Client: The target is ArsD, the arsenical resistance operon trans-acting repressor from Marinococcus luteus, possibly just one domain of it: MTKVRIYDPAMCCDTGVCGPGTDPELVRIAAAVERLQQQGYDIERYNLSNQPEQFAAAKDVTERITTDGIEALPIVLKDGAIVLTAGYPDVEQLADWFDAKAEELQPERNVPTVELSFNTRYSK

The starting design is a 68-residue minibinder: SKSERKKQATIDFLILLIENLPGALERRIARMRAKGGPSDADIARAIRENRMPRAKLEAALRRVRAQN

This is the structural model for those sequences.
């Protein structure tokens, strides 16, 4: 079973709506992760300010930050190995990793409605 | 104990991150200048983005130190 862990920087909010406006990449990753979780795939996100213990417990993450600095975030682990630094996977990469359909990881019908909630589960 | 070692490792890591923030901001500004002069808004955003994670990391550090 593929296992993905995303280690977010302190400024990133898990909704993708943070800072001076909406960042389309952050919105896209939040929606994709939520949809994968709803379908039972093993993917989790950790925020540095909320779950620092998860970072400290991941030796590859702490070592990469020690070497490359905090700019290495976000760091993405796939099956315990770093596959991305300083960026997020796109929808096609996530679909490939989980052997899922990319169209199922994107917003339905491209019509924003209340039913297309982008709420992510809070981790504390 | 194992619990105490995990707590101390988290504390040590948070201190390292806080100490790394000024250098990260300097490197970010240098990259912006190398691409052409950033606008005042771009610089203000970089500074704000650097100050907010410091405050959040310091709060997380206090929270972890207060855990039993």
């Amino acid at each position: 079973m593929t296992k993905v862990r995303i280690y977010d920087p302190a400024m990133c909010c898990d909704t993708g709506v943070c800072g001076p406006g909406t960042d389309p990449e952050l919105v896209r990753i939040a929606a994709a992760v939520e949809r994968l979780q709803q379908q039972g795939y093993d993917i989790e996100r950790y925020n540095l300010s909320n779950q620092p213990e998860q970072f400290a417990a991941a030796k590859d993450v702490t070592e990469r930050i020690t070497t490359d600095g905090i700019e290495a975030l976000p760091i993405v682990l796939k099956d315990g190995a770093i596959v991305l630094t300083a960026g997020y996977p796109d929808v096609e990469q996530l679909a490939d990793w989980f052997d899922a359909k990319a169209e199922e990881l994107q917003p339905e019908r491209n019509v924003p409605t209340v039913e297309l909630s982008f709420n992510t589960r809070y981790s504390k | 104990s194992k619990s105490e070692r995990k707590k101390q490792a988290t504390i040590d890591f948070l201190i390292l991150l806080i100490e790394n923030l000024p250098g990260a901001l300097e490197r970010r500004i240098a990259r912006m200048r190398a691409k052409g002069g950033p606008s005042d808004a771009d610089i203000a955003r970089a500074i704000r983005e650097n100050r907010m994670p410091r405050a959040k990391l310091e709060a997380a550090l206090r929270r972890v130190r207060a855990q039993n």

Where do they meet?

Consultant: The binder's first helix lies against target L48, P52, E53, F55, A56, T62, I65, I70 and E71. Its second meets target M11, L48 and S49. All structures and binding effects here are predicted, and none is measured. Each variant carries replacements in the binder and is compared with the running best, initially the starting design.

Client: R31, in the first helix, only grazes target E71. Which direction does binding move with R31->N?

Consultant: Downward, in the prediction. N31 keeps no steady target contact. Losing a long, positive side chain near a glutamate may be the cost.

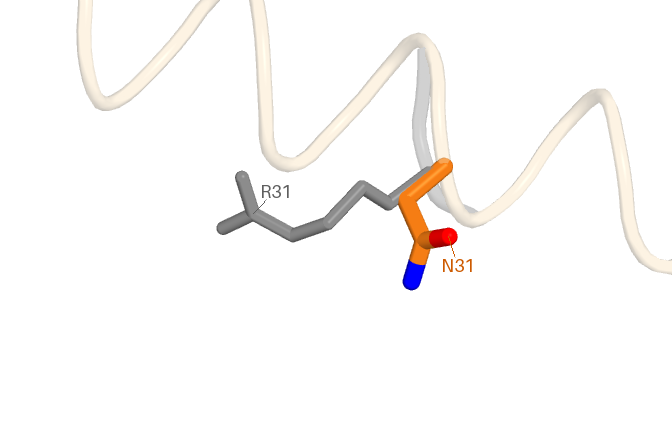
R31->N, with the old binder laid onto the new pose and no target residue near enough to draw; close-ups show old side chains in gray, new ones in orange and target residues in blue. Only one of the repeated predictions is pictured each time, with dashes for its possible hydrogen bonds; a bond that most other predictions lack is treated as absent in the text.

Client: A24, on the same helix, brushes target I70 and E71. Predict the outcome of A24->I on complex formation.

Consultant: Complex formation is predicted to be disfavoured, and the binder has no reliable placement. Isoleucine may be too bulky here.

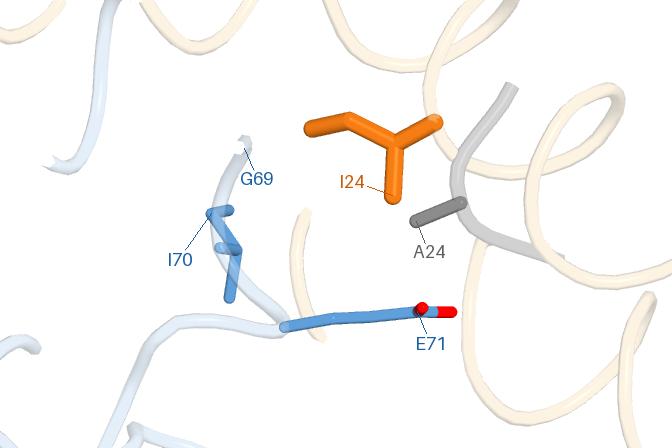
A24->I, with target G69, I70 and E71.

Client: A9, early in that helix, lightly touches target A56. Would you be able to tell me whether A9->W damages the interface?

Consultant: Yes, predicted binding suffers badly. No dependable complex emerges, and so slight an original contact does little to explain why.

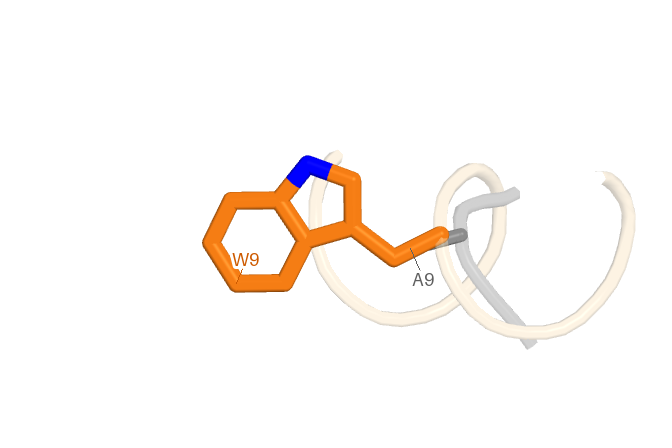
A9->W, with no target residue near enough to draw.

Client: L57, in the second helix, rests against target L48. Which way does binding move with L57->F?

Consultant: Steeply downward, as modelled, with an uncertain binding position. A rigid ring may not fit where the leucine does.

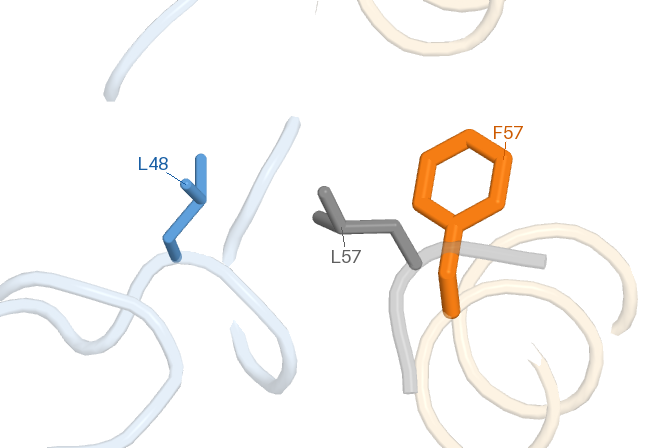
L57->F laid onto the earlier design's pose, with target L48.

Client: R27 forms a salt bridge with target E71, and R63 hydrogen-bonds to the backbone of target S49. What do you predict for R27->K with R63->H?

Consultant: Complex formation is predicted to be disfavoured, with no trustworthy arrangement. Lysine keeps the charge, but both replacements give up arginine's reach and multiple hydrogen-bond donors. Either could be responsible.

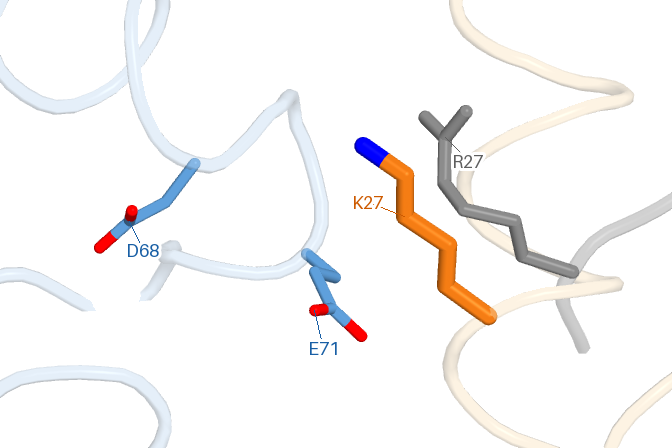
R27->K, with target D68 and E71.

Client: Back to A24 and its faint contact with target I70 and E71. Does A24->L damage the interface?

Consultant: Yes, binding is expected to suffer, and the placement is unreliable. As with isoleucine, limited room is a plausible reason.

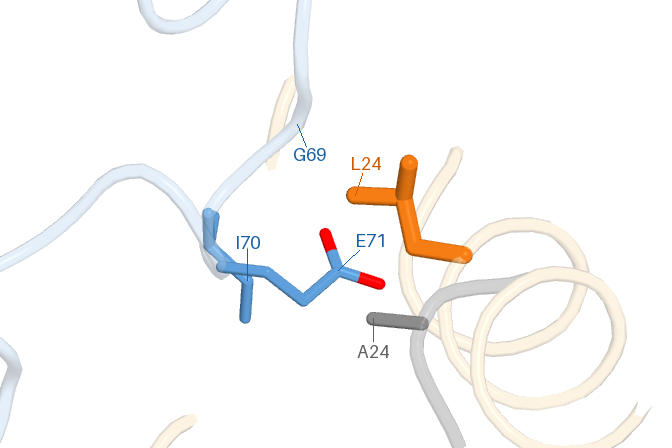
A24->L, with target G69, I70 and E71.

Client: F13, in the first helix, sits against target F55, A56, T62 and I65, while R27 pairs with target E71. Where does binding go with F13->L and R27->L?

Consultant: Far downward, by prediction, with no settled complex. A broad aromatic surface and a positive charge disappear together, so their costs cannot be separated.

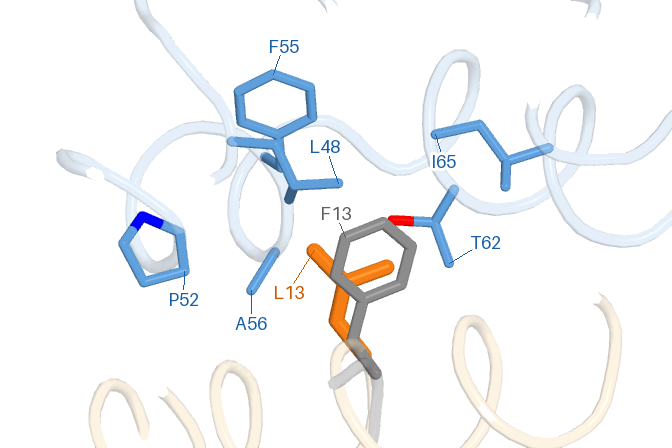
F13->L, with target L48, P52, F55, A56, T62 and I65.

Client: L16, in the first helix, just reaches target T66. Predict the outcome of L16->Q.

Consultant: Complex formation is predicted to be favoured, and this variant becomes the running best. Q16 hydrogen-bonds to target T66, and binder F13 gains contact with target L48. An amide probably suits the polar threonine better than leucine, whose side chain cannot hydrogen-bond.

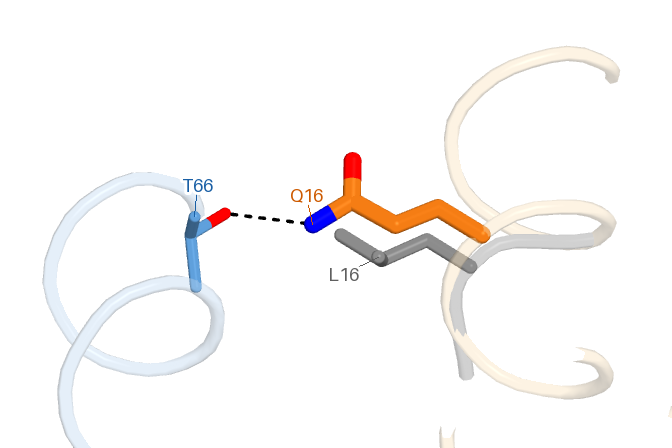
L16->Q, with target T66.

Client: P53, in the second helix, lies against target M11. Does P53->L harm the interface?

Consultant: No, predicted binding benefits greatly, making this the running best. L53 nestles against target A10, L48 and S49, and binder R63 gains a salt bridge with target E53. Leucine probably covers more of these target loops, and removing proline may also steady the helix.

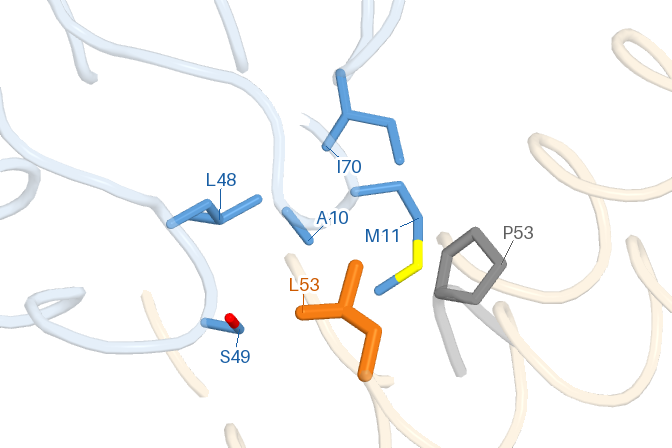
P53->L, with target A10, M11, L48, S49 and I70.

Client: L17, in the first helix, now skims target L48, I65 and I70. Which direction does binding move with L17->F?

Consultant: Sharply downward, in the model. F17 presses against all three and target L73, and binder L53 picks up target M11. However, binder F13 loses target A56, and the bridge from R63 to target E53 breaks. The ring may gain its contacts by shifting the rest of the binder.

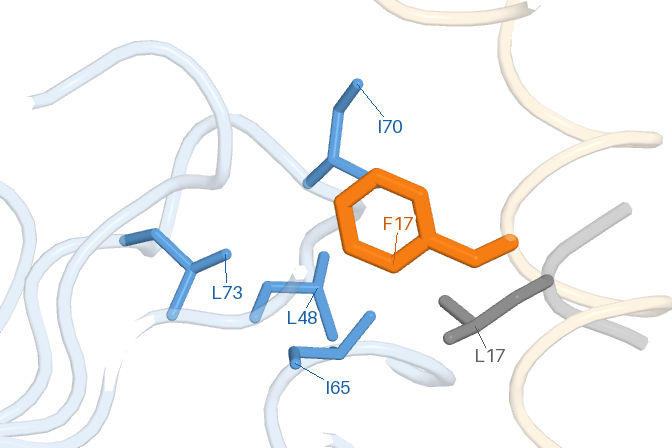
L17->F, with target L48, I65, I70 and L73.

Client: In the running best, R31 forms a salt bridge with target E71 and L57 contacts target P52. Predict the outcome of R31->Q with L57->T.

Consultant: Complex formation is predicted to be strongly disfavoured. Neither new residue holds a steady contact, and binder K56 loses target S49, though L17 settles against target I70. The lost charge, the lost hydrophobic surface or both could matter.

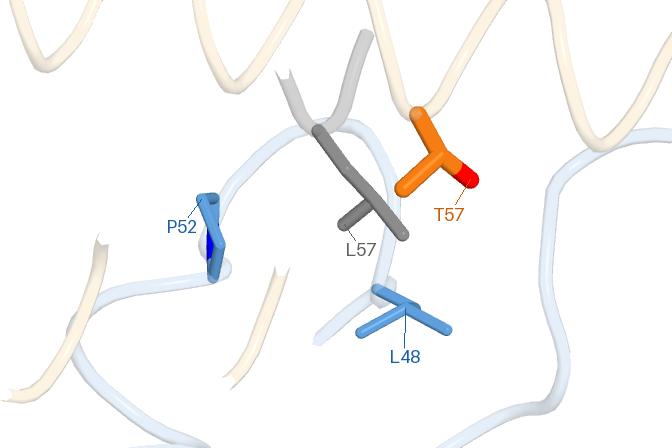
L57->T, with target L48 and P52.

Client: F13 covers target F55, A56, T62 and I65, and neighbouring L14 grazes target P52. Can you tell me whether F13->Y with L14->V damages the interface?

Consultant: Yes, modelled binding suffers. V14 rests on target P52, but Y13 keeps only target A56 and T62, and R63 loses its bridge to target E53. A hydroxyl may sit poorly in this largely nonpolar patch, though valine could contribute.

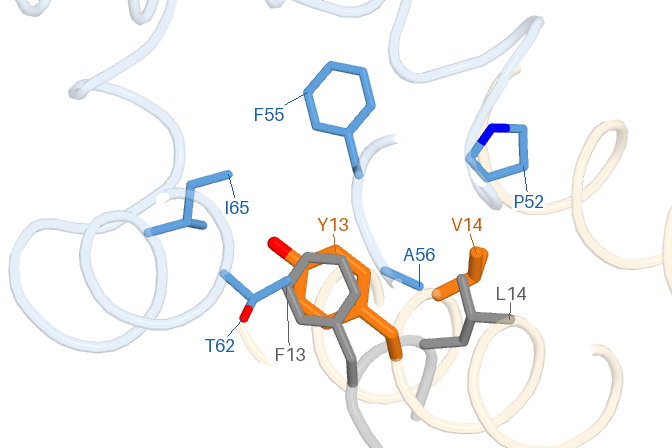
F13->Y and L14->V, with target P52, F55, A56, T62 and I65.

Client: In the second helix, E49 lies against target M11 and R63 pairs with target E53. Which way does binding go with E49->A and R63->W?

Consultant: A long way downward, as computed, and the binding position is doubtful. Tryptophan cannot make the salt bridge and alanine offers less surface, but neither effect is isolated.

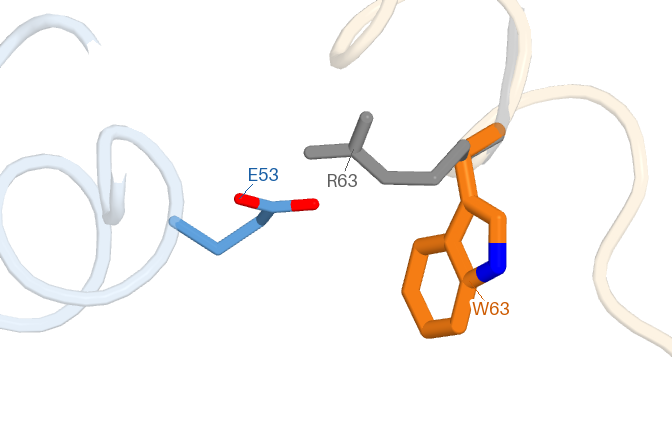
R63->W laid onto the earlier design's pose, with target E53.

Client: A24 now rests on target I70, and K56, in the second helix, on target S49. Predict the outcome of A24->V with K56->L.

Consultant: Complex formation is predicted to be favoured, and both replacements pass into the running best. V24 contacts target I70 and E71, L56 meets target M11, and binder L53 gains target M11 and I70. Valine may be compact enough to fit, while leucine suits the greasy methionine. Neither can be credited alone.

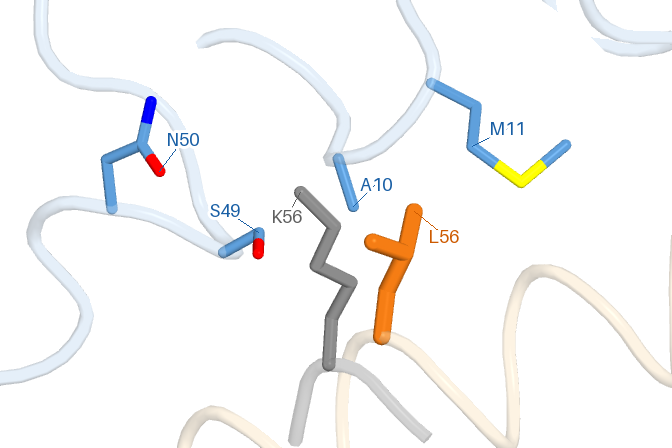
K56->L, with target A10, M11, S49 and N50.

Client: With V24 against target I70 and E71, does V24->M hurt the interface?

Consultant: Yes, binding is predicted to suffer. M24 lies against target G69 and I70, while binder R27 loses its bridge to target E71 and L53 loses target M11. Together with isoleucine and leucine, this suggests little room for anything larger than valine.

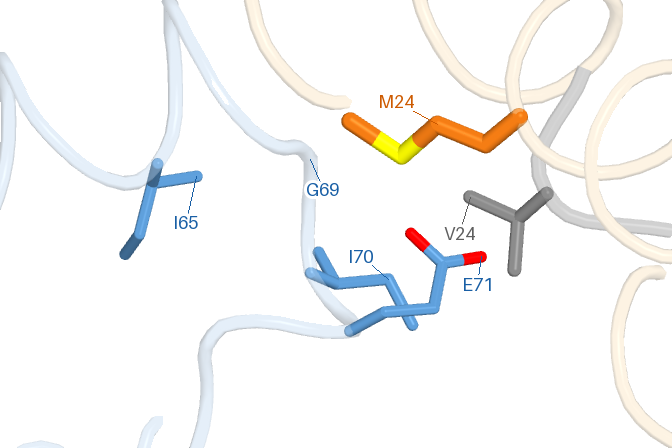
V24->M, with target I65, G69, I70 and E71.

Client: F13 now spans target L48, F55, A56, T62 and I65, and E49 hardly reaches target M11. Which direction does binding move with F13->Y and E49->L?

Consultant: Steeply downward, by prediction, with no credible placement. Tyrosine again appears in a poorer variant, but again with a partner, so its role remains an inference.

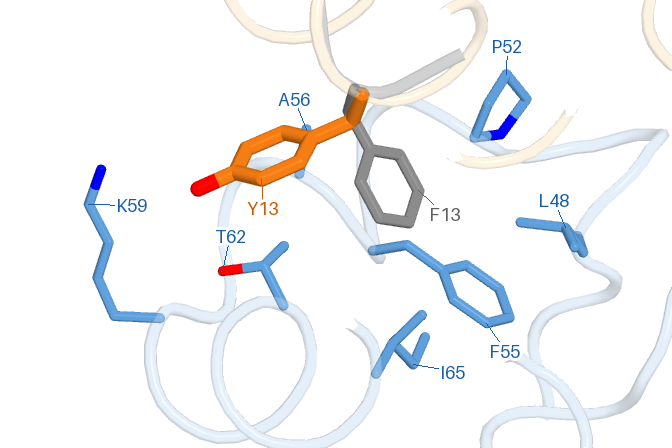
F13->Y laid onto the earlier design's pose, with target L48, P52, F55, A56, K59, T62 and I65.

Client: F13 occupies that same patch, and L14 sits on target P52. What is the outcome of F13->M with L14->H?

Consultant: Complex formation is predicted to be heavily disfavoured, and the arrangement is uncertain. Flexible methionine may be a poor stand-in for the ring, or histidine too polar a partner for the target's proline.

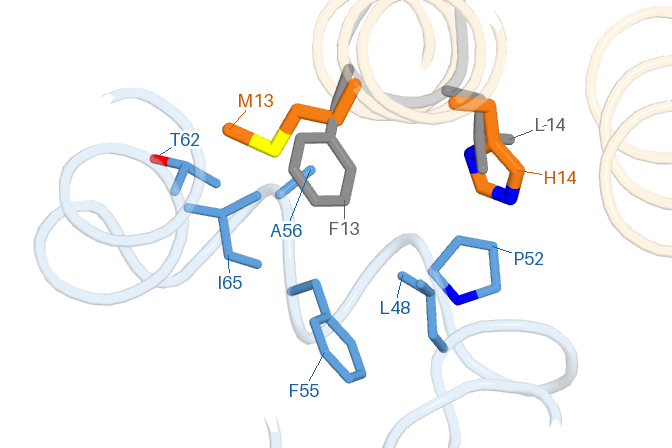
F13->M and L14->H laid onto the earlier design's pose, with target L48, P52, F55, A56, T62 and I65.

Client: L17 lies against target L48 and I70. Does L17->M damage the interface?

Consultant: No, predicted binding holds about level, and the running best keeps leucine. M17 contacts target I65 instead, and binder L53 loses target I70. A flexible chain seems able to adapt where phenylalanine's ring cannot.

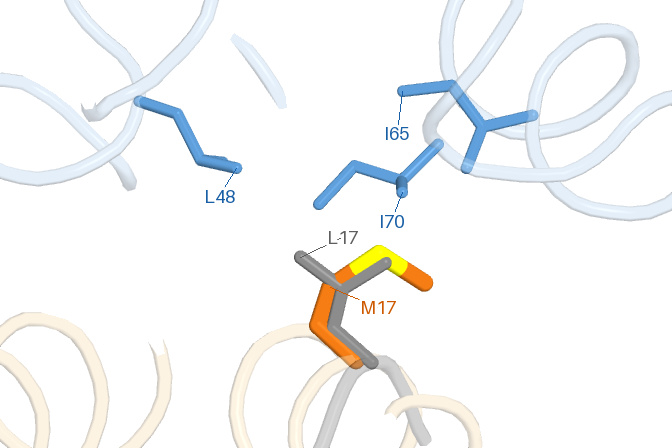
L17->M, with target L48, I65 and I70.

Client: R31 pairs with target E71, and L53 contacts target M11 and I70. Where does binding move with R31->K and L53->P?

Consultant: Far downward, as modelled. Neither new residue keeps a steady contact. Restoring proline undoes an earlier large predicted gain and probably explains much of the drop, though lysine may add to it.

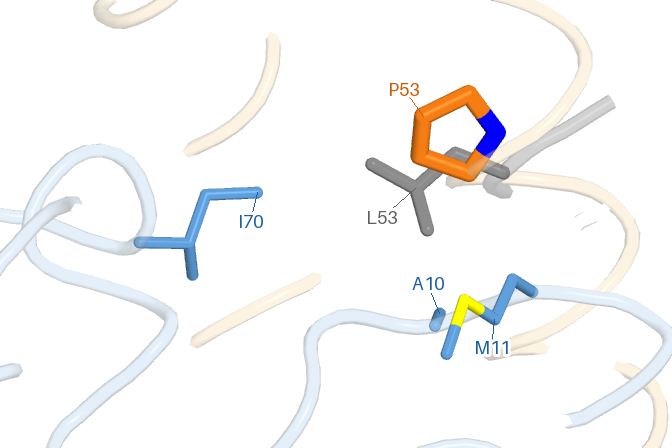
L53->P, with target A10, M11 and I70.

Client: Which design comes out best overall?

Consultant: The one carrying L16->Q, A24->V, P53->L and K56->L. It is predicted to bind far better than the start, with a confidently modelled interface: SKSERKKQATIDFLIQLIENLPGVLERRIARMRAKGGPSDADIARAIRENRMLRALLEAALRRVRAQN

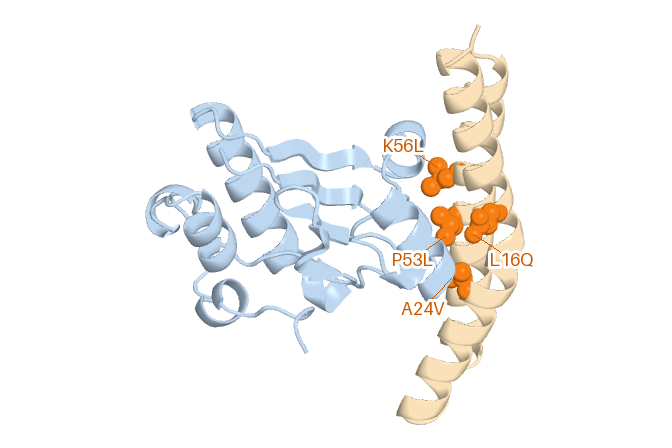
The whole final complex, with the target in pale blue, the binder in pale orange and the side chains that differ from the start as orange spheres.

Client: What does this target want from a binder?

Consultant: The predictions favour a hydrophobic centre with polar contacts around it. On the binder's first helix, that means phenylalanine at 13 against target L48, F55, A56, T62 and I65, leucine or methionine at 17, and a compact residue such as valine at 24 beside target I70. Binder T10 and L14 cover target P52.

On the second helix, they favour leucine at 53, the largest gain from a lone replacement, joining binder M52 and L56 around target M11. Leucine at 57 meets target L48. The favoured polar contacts are glutamine at 16 for target T66, arginines at 27 and 31 for target E71, and arginine at 63 for the backbone of target S49.

The predictions argue against tryptophan at 9, phenylalanine at 17 or 57, larger residues at 24, asparagine at 31 and proline at 53. They also discourage replacing binder F13, R27 or R63, although that evidence comes only from paired replacements.